# Mutating a nanobody against a Clp protease N-terminal domain

The target is a Clp protease N-terminal domain-containing protein from Actinocrinis sp.

Target sequence: MSASEEARTLRHDYLGTEHFLLALIRDDQSTAGRMLNALGIAPATVRRDIEQAVPAGNVAETSGHLPFAPAAKQVLELTLREAARLNSPYIGSGHVLLGLVREGHGPGARVLSALGVDLARARNAERLVREGDGGQPQA

Starting nanobody, numbered sequentially like the target: QVQLQESGGGLVQAGGSLRLSCAASGSSFSFGQMGWYRQAPGKQRELVAVIFFDLGVGADSVKGRFTISRDNAKNTVYLQMDSLRPEDTAVYYCNANEDKFNDASYWGQGTQVTVSS

Here is the predicted structure of the unmutated complex.
């Protein structure tokens, strides 16, 4: 699910860390969704906390790609670093969630921190989801 | 049916440059993530660079030497490779994902890059 859709729904003219997190909670079967489940975090709780922390905007309509807020840019850089740390053959939703937690300062990270998620717990959740899949590296 | 086609590979001397291209066809939808991976003989495929819409990020191994970019009108991603080294020798694969953070992706067939010392 697109972070751009979440931003437009909130009538924002930017892509922030809150929109990444909102996009991640929409698919409970993704790696990130299963990590959040392992951490005991309900999607509805996350959405409520984001909407309380980040008010809806009043931007009417935007076309094309929305610019990234600075914290969102850092999340994407850290997403790549988490994928590299894990020797992952791809970048997936779990790496985005780790990047969010690692970034630490944007609204997405702040909501996760308030719900008790730190980087050690998030990395452990990723490991448990990956090991629970029994997966092998793709060829 | 989405197809990714890489081009621009070849033989180049160390210190040289190449520009890889990857054109996506068979779909009108926009990809939120496109990227380049490489696989050297006997090695596992590794991430080289990814572009999220208009934000490119490169792996530490190619930092400062490779630049990823895209042309949305042509549905094409590029990898500008400068200051090439023999260890950059590999098959380079294009990858694309829809504008969502999930594990599904499309792969090209690969283009060979060979850097002679």
């Amino acid at each position: 699910m697109s972070a751009s859709e979440e931003a437009r729904t909130l009538r924002h003219d930017y892509l922030g860390t809150e929109h990444f997190l909102l996009a991640l909670i929409r698919d409970d079967q993704s790696t990130a969704g299963r990590m959040l489940n392992a951490l005991g975090i309900a999607p509805a709780t996350v959405r409520r906390d984001i909407e309380q922390a980040v008010p809806a905007g009043n931007v009417a309509e935007t076309s094309g790609h929305l610019p990234f807020a600075p914290a969102a840019k850092q999340v994407l850089e850290l997403t790549l670093r988490e994928a590299a740390r894990l020797n992952s053959p791809y970048i997936g939703s779990g790496h985005v969630l780790l990047g969010l937690v690692r970034e630490g300062h944007g609204p997405g990270a702040r909501v996760l921190s308030a719900l008790g998620v730190d980087l050690a717990r998030a990395r452990n959740a990723e490991r448990l989801v990956r090991e629970g899949d029994g997966g092998q590296p793709q060829a | 049916q989405v197809q990714l086609q890489e081009s621009g590979g070849g033989l180049v001397q160390a210190g040289g440059s190449l520009r890889l291209s990857c054109a996506a066809s068979g779909s009108s939808f926009s990809f939120g993530q496109m990227g380049w991976y490489r696989q050297a003989p006997g090695k596992q495929r590794e991430l080289v660079a990814v572009i999220f819409f208009d934000l490119g990020v490169g792996a530490d191994s190619v930092k400062g030497r490779f630049t990823i970019s895209r042309d949305n009108a042509k549905n094409t991603v590029y990898l500008q490779m400068d200051s090439l080294r023999p260890e950059d020798t590999a098959v380079y694969y294009c990858n694309a994902n829809e504008d969502k953070f999930n594990d599904a992706s499309y792969w090209g067939q690969g283009t060979q890059v060979t850097v002679s010392s």

Every structure and outcome here is a computational prediction, and none is measured in an assay.

## Step 1: D54A

D54, in the binder's CDR2, forms a hydrogen bond with target H65. The D54A variant's engagement with the target likely fades. Alanine keeps no steady contact. The missing bond may contribute, but so may the loss of size and polarity in the loop. The starting design stays.

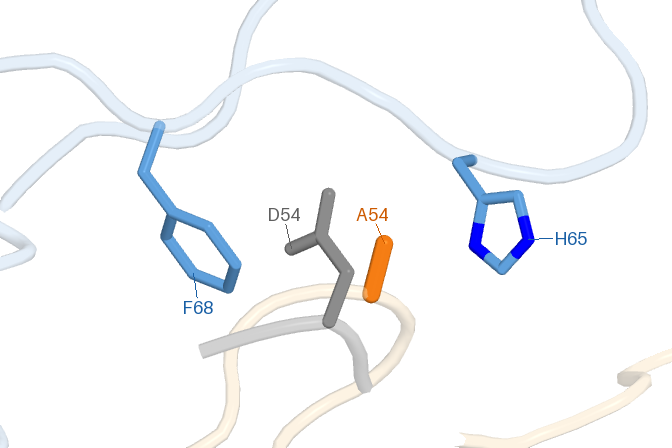
D54A near target H65 and F68, with the old side chain gray, the new one orange and target residues blue. These views use one predicted model apiece and draw its polar contacts as dashes; the text goes by what most predictions agree on, which may be fewer bonds.

## Step 2: D99Y and F101V

In CDR3, D99 grazes target M1 and S2, while F101 lies against target F20, L24, S93 and V96. As a result of D99Y and F101V, predicted affinity decreases. Y99 meets target M1 and binder Q33 gains a hydrogen bond to the target's I91 backbone, but V101 has no steady partner. Withdrawal from a largely hydrophobic patch is a plausible cause, though the pair leaves this unproven. Neither is kept.

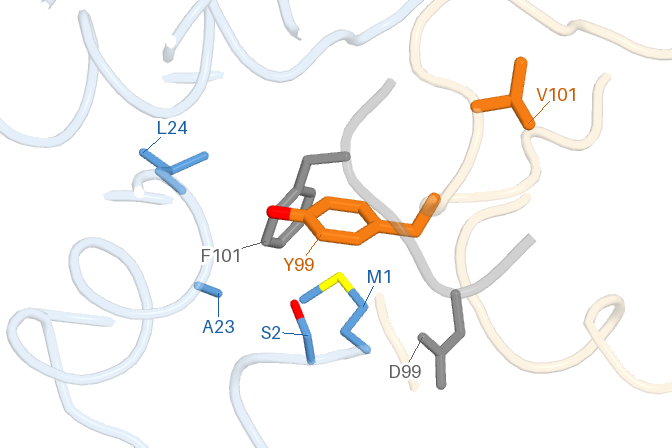
D99Y and F101V with target M1, S2, A23 and L24, the old binder superimposed on the new pose.

## Step 3: F52H and D99T

F52, in CDR2, rests on target L76, and D99 skims the target's N-terminus. Built from the starting design, the F52H/D99T variant is predicted to be the weaker binder. H52 still reaches L76, and T99 lies against target M1. A polar imidazole may suit leucine less well than a phenyl ring does, although T99 could also be responsible. Both are dropped.

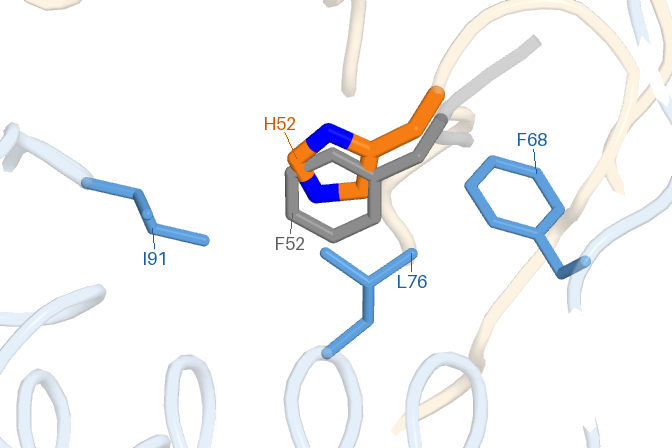
F52H with target F68, L76 and I91.

## Step 4: V57L and S105Q

V57, in CDR2, touches E77 and L80 on a target helix, while S105, in CDR3, has no regular partner. The expectation is that V57L and S105Q together strengthen binding greatly. L57 contacts target L76 and E77. Q105 lies along target Y90 and forms a hydrogen bond with the backbone of target I91. Longer side chains probably help by reaching nonpolar surface and an available backbone group, but their shares cannot be separated. This becomes the best design so far.

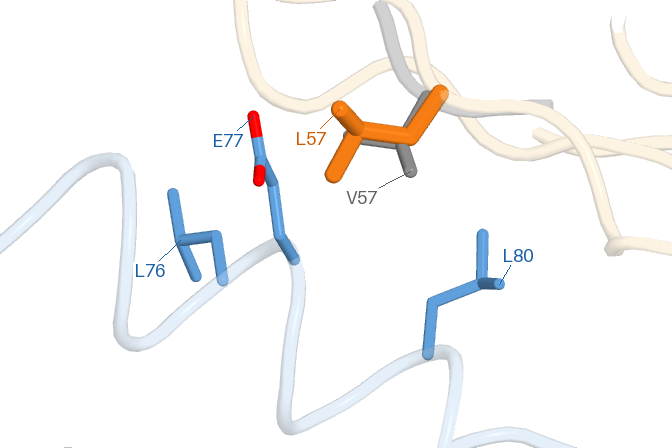
V57L with target L76, E77 and L80.

## Step 5: Q33S and F52M

Q33, in CDR1, brushes target I91, and F52 sits against target L76. Put simply, Q33S and F52M make the modelled binder stick less tightly. S33 makes no lasting contact, M52 retains L76, and binder F53 loses target H65. Flexible methionine may support the loop less well than a rigid ring, though the shorter residue at 33 may matter too. Neither is carried forward.

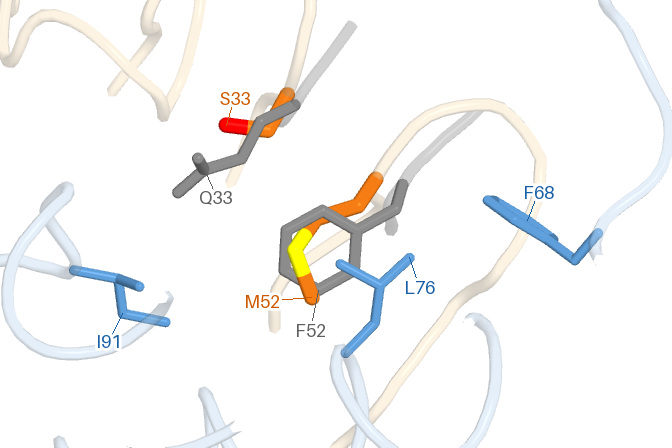
F52M and Q33S with target F68, L76 and I91.

## Step 6: F52L and F53Y

F52 contacts target L76, and its CDR2 neighbor F53 touches target M1, H65 and F68. The F52L/F53Y variant's engagement with the target likely fades sharply. Both new residues keep those partners, but binder L55 loses target F68 and K73. New contacts, from binder R45 to target P89 and from binder D99 to target S2, evidently do not compensate. Either mutation may have disturbed how CDR2 sits, and both are discarded.

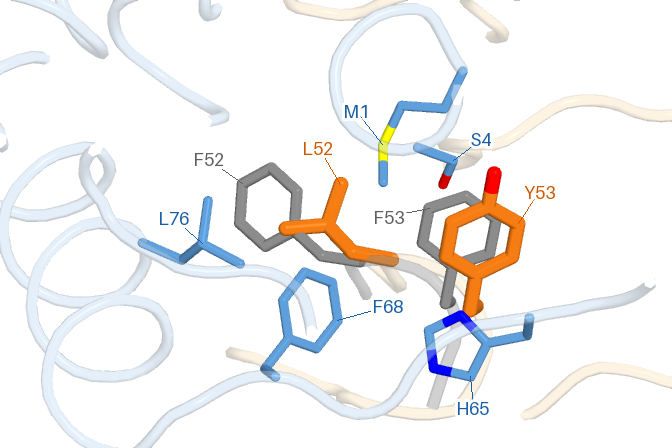
F53Y and F52L with target M1, S4, H65, F68 and L76.

## Step 7: K100R

K100, in CDR3, has no consistent contact with the target. With K100R, predicted affinity holds. Arginine reaches target M1, but exchanging one long cation for another apparently offers little beside this nonpolar side chain. Lysine stays.

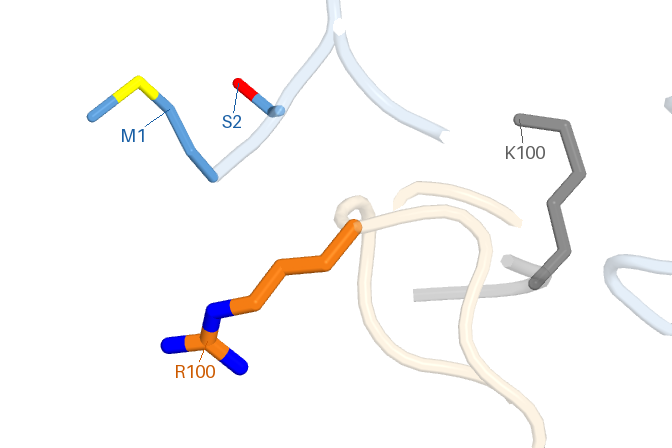
K100R with target M1 and S2, the old binder superimposed on the new pose.

## Step 8: F52I

The binder's F52, which leans on target L76, now changes alone. Built from the best design so far, the F52I variant is the weaker binder in the prediction. Isoleucine still touches L76, so the list of partners does not explain the decline. Together with the earlier substitutions, this suggests a need for a broad, flat, nonpolar ring, beyond hydrophobicity alone. F52 is retained.

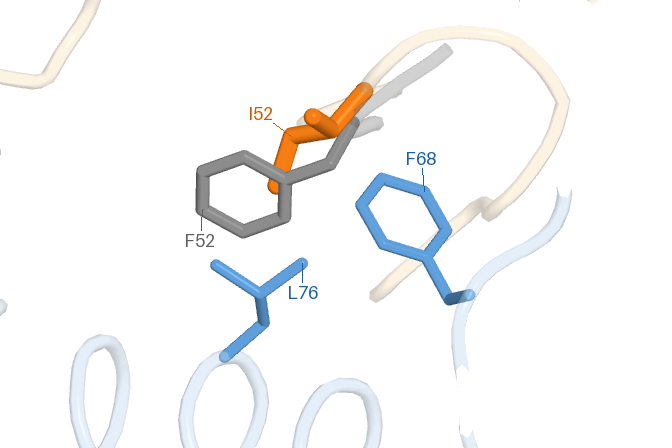
F52I with target F68 and L76.

## Step 9: F101V

The binder's F101 nestles against target F20, L24 and V96. The calculation suggests that F101V weakens binding. Valine has no stable contact, and a new one between binder F52 and target I91 does not make up for it. Valine is probably too short to reach the patch, which supports the reading of step 2. F101 stays.

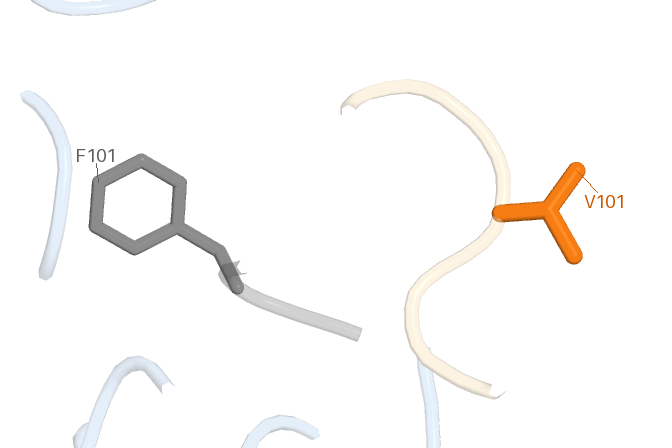
F101V, with the old binder superimposed on the new pose and no target residue close enough to be drawn.

## Step 10: F53N

The binder's F53 lies against target M1, H65 and F68. In short, F53N is predicted to make this binder stick more tightly. Asparagine keeps H65 and F68, and binder D99 gains a hydrogen bond to the backbone of target S2. A smaller or more polar residue may fit more easily beside the target's loop and N-terminus. The variant becomes the best design so far.

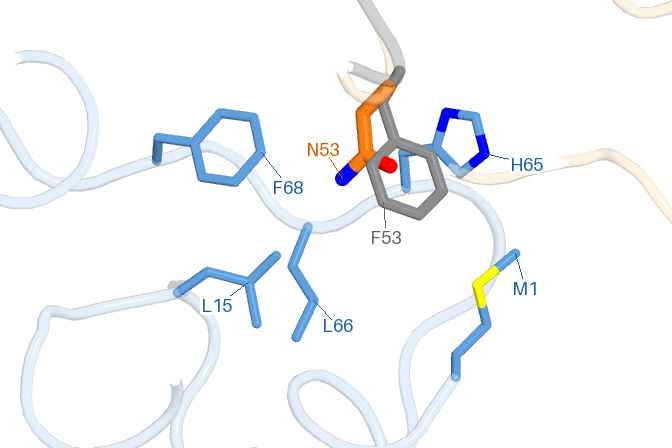
F53N with target M1, L15, H65, L66 and F68.

## Step 11: K100M

In the current design, binder K100 touches target L76. The K100M variant's engagement with the target likely intensifies. Methionine contacts both L76 and target M1. Since arginine brought no gain, the probable advantage is a long side chain that carries no charge into nonpolar surroundings. K100M is carried forward.

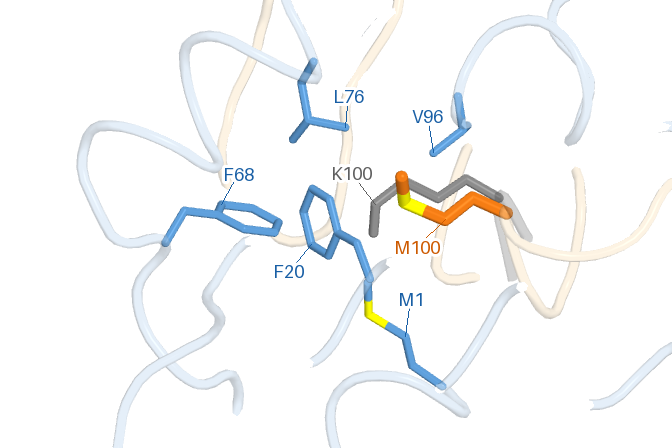
K100M with target M1, F20, F68, L76 and V96.

## Step 12: N53T

The binder's N53 now touches target M1, H65 and F68. After N53T, computed affinity is about the same. Threonine keeps H65 and F68 without M1, suggesting that asparagine's particular amide is dispensable. N53 remains.

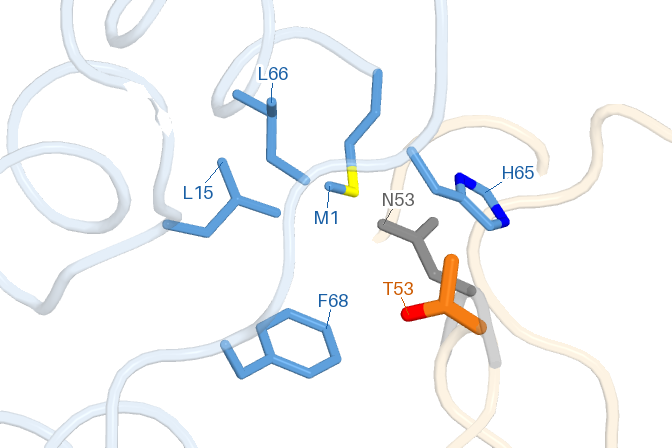
N53T with target M1, L15, H65, L66 and F68.

## Step 13: D54Y and N102T

D54 holds its hydrogen bond to target H65, while N102, in CDR3, only skirts target D27, S30 and S93. Against the best design so far, the D54Y/N102T variant is predicted to be neither stronger nor weaker. Y54 lies on target P67 and F68 and bonds to the F68 backbone, and T102 meets target D27. Elsewhere, binder N72 forms a hydrogen bond with H65, and binder L57 loses target L80. Gains and losses may cancel. Neither mutation is adopted.

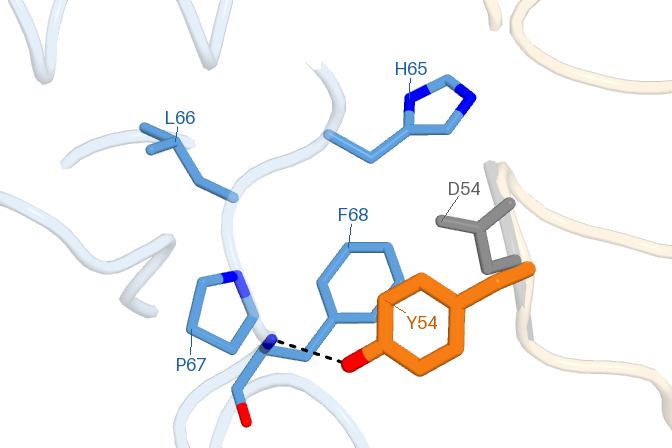
D54Y with target H65, L66, P67 and F68.

## Step 14: N53T and D99T

N53 contacts target M1, H65 and F68, while D99 rests on target S2 and forms a hydrogen bond with it. The expectation is that N53T and D99T leave binding essentially unchanged. T53 keeps M1 and F68, and T99 only grazes M1 and S2. Binder M100 loses M1, and binder D103 loses its hydrogen bond to target T31. These contacts appear individually modest, although the pair could conceal some compensation. Neither is kept.

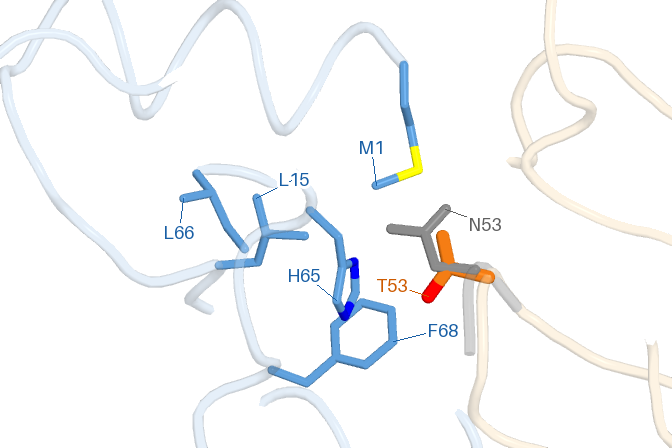
N53T with target M1, L15, H65, L66 and F68.

## Step 15: N53E

The binder's N53 again starts beside target M1, H65 and F68. Put simply, N53E leaves the modelled binder sticking much as before. Glutamate keeps the same partners, while binder M100 loses M1. The position seems to accept polar residues of differing length and charge. N53 stays.

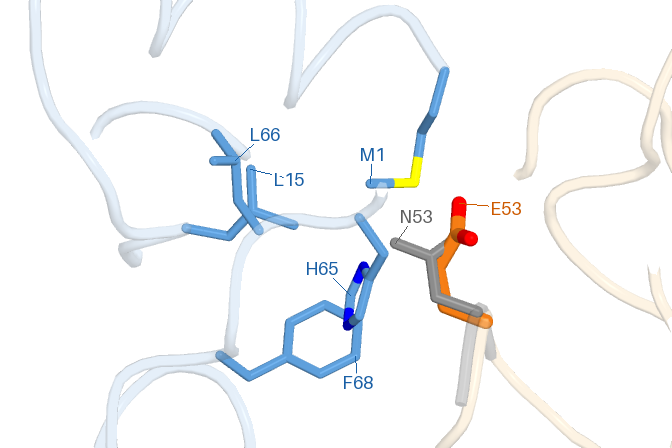
N53E with target M1, L15, H65, L66 and F68.

## Step 16: F52L and Q105R

F52 now spans target F68, L76 and I91, and Q105 lies along target Y90 while bonding to the I91 backbone. The F52L/Q105R variant's engagement with the target likely falls steeply. L52 keeps only L76, and R105 keeps Y90 but lacks the hydrogen bond. Binder L55 also loses L76, and binder M100 loses target M1. Weakening both the hydrophobic cluster and a polar anchor plausibly explains the drop, though neither mutation is isolated. Both are discarded.

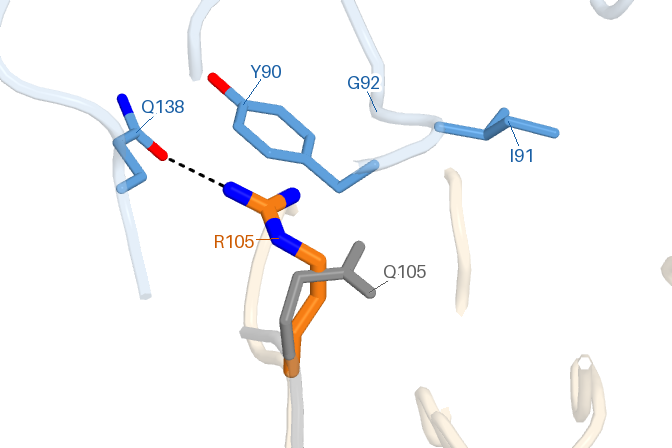
Q105R with target Y90, I91, G92 and Q138.

## Step 17: D54Q

The binder's D54 is hydrogen-bonded to target H65. With D54Q, predicted affinity holds. Glutamine makes no steady contact, so the bond is not essential in this design. The cost of alanine in step 1 may reflect its small, nonpolar side chain or the earlier background, and the contacts do not settle which. D54 stays.

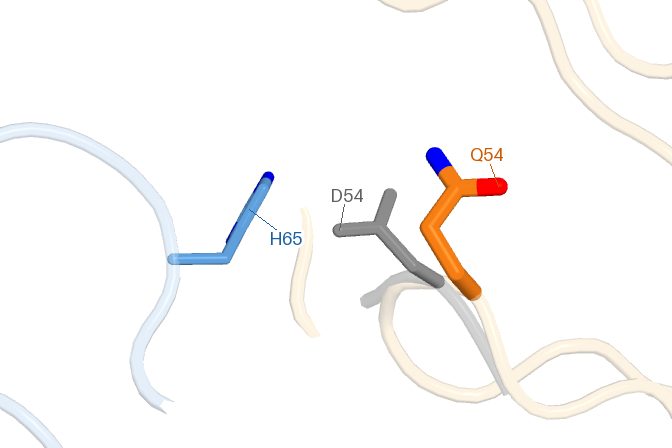
D54Q with target H65.

## The resulting design

The best design overall carries F53N, V57L, K100M and S105Q. It is predicted to bind far better than the starting nanobody, with a confidently modelled interface.

Final sequence: QVQLQESGGGLVQAGGSLRLSCAASGSSFSFGQMGWYRQAPGKQRELVAVIFNDLGLGADSVKGRFTISRDNAKNTVYLQMDSLRPEDTAVYYCNANEDMFNDAQYWGQGTQVTVSS

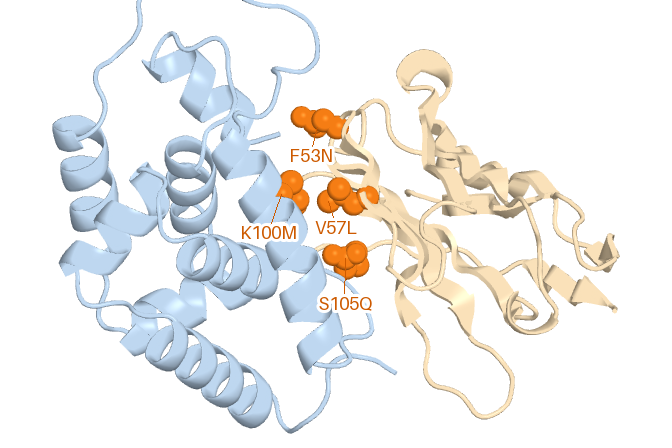
The final complex, with the target pale blue, the binder pale orange and side chains that differ from the start as orange spheres.

## What this target wants from a binder

The predictions favor broad nonpolar coverage. Binder F52 bridges target F68, L76 and I91, with L55 and L57 alongside. Binder F101 covers the patch around target F20, A23, L24 and V96, and an uncharged M100 suits target M1 and L76 better than lysine does. Framework residues Y37, L47, V50 and W107, never varied here, extend the contact over target L80 and the P89 to I91 loop.

Polar groups complete the modelled interface. Binder Q105, which arrives together with L57, bonds to the target's I91 backbone, as do Q33 and Y37. Binder D103 bonds to target T31 and S93, and binder D60 forms a salt bridge with target R81. Position 53 favors a polar residue, with asparagine, threonine and glutamate about equal, while position 54 accepts aspartate or glutamine.

The predictions argue against replacing F52, shrinking F101 to valine, placing alanine at 54 or keeping a positive charge at 100. They also show that an added contact does not by itself mean stronger predicted binding.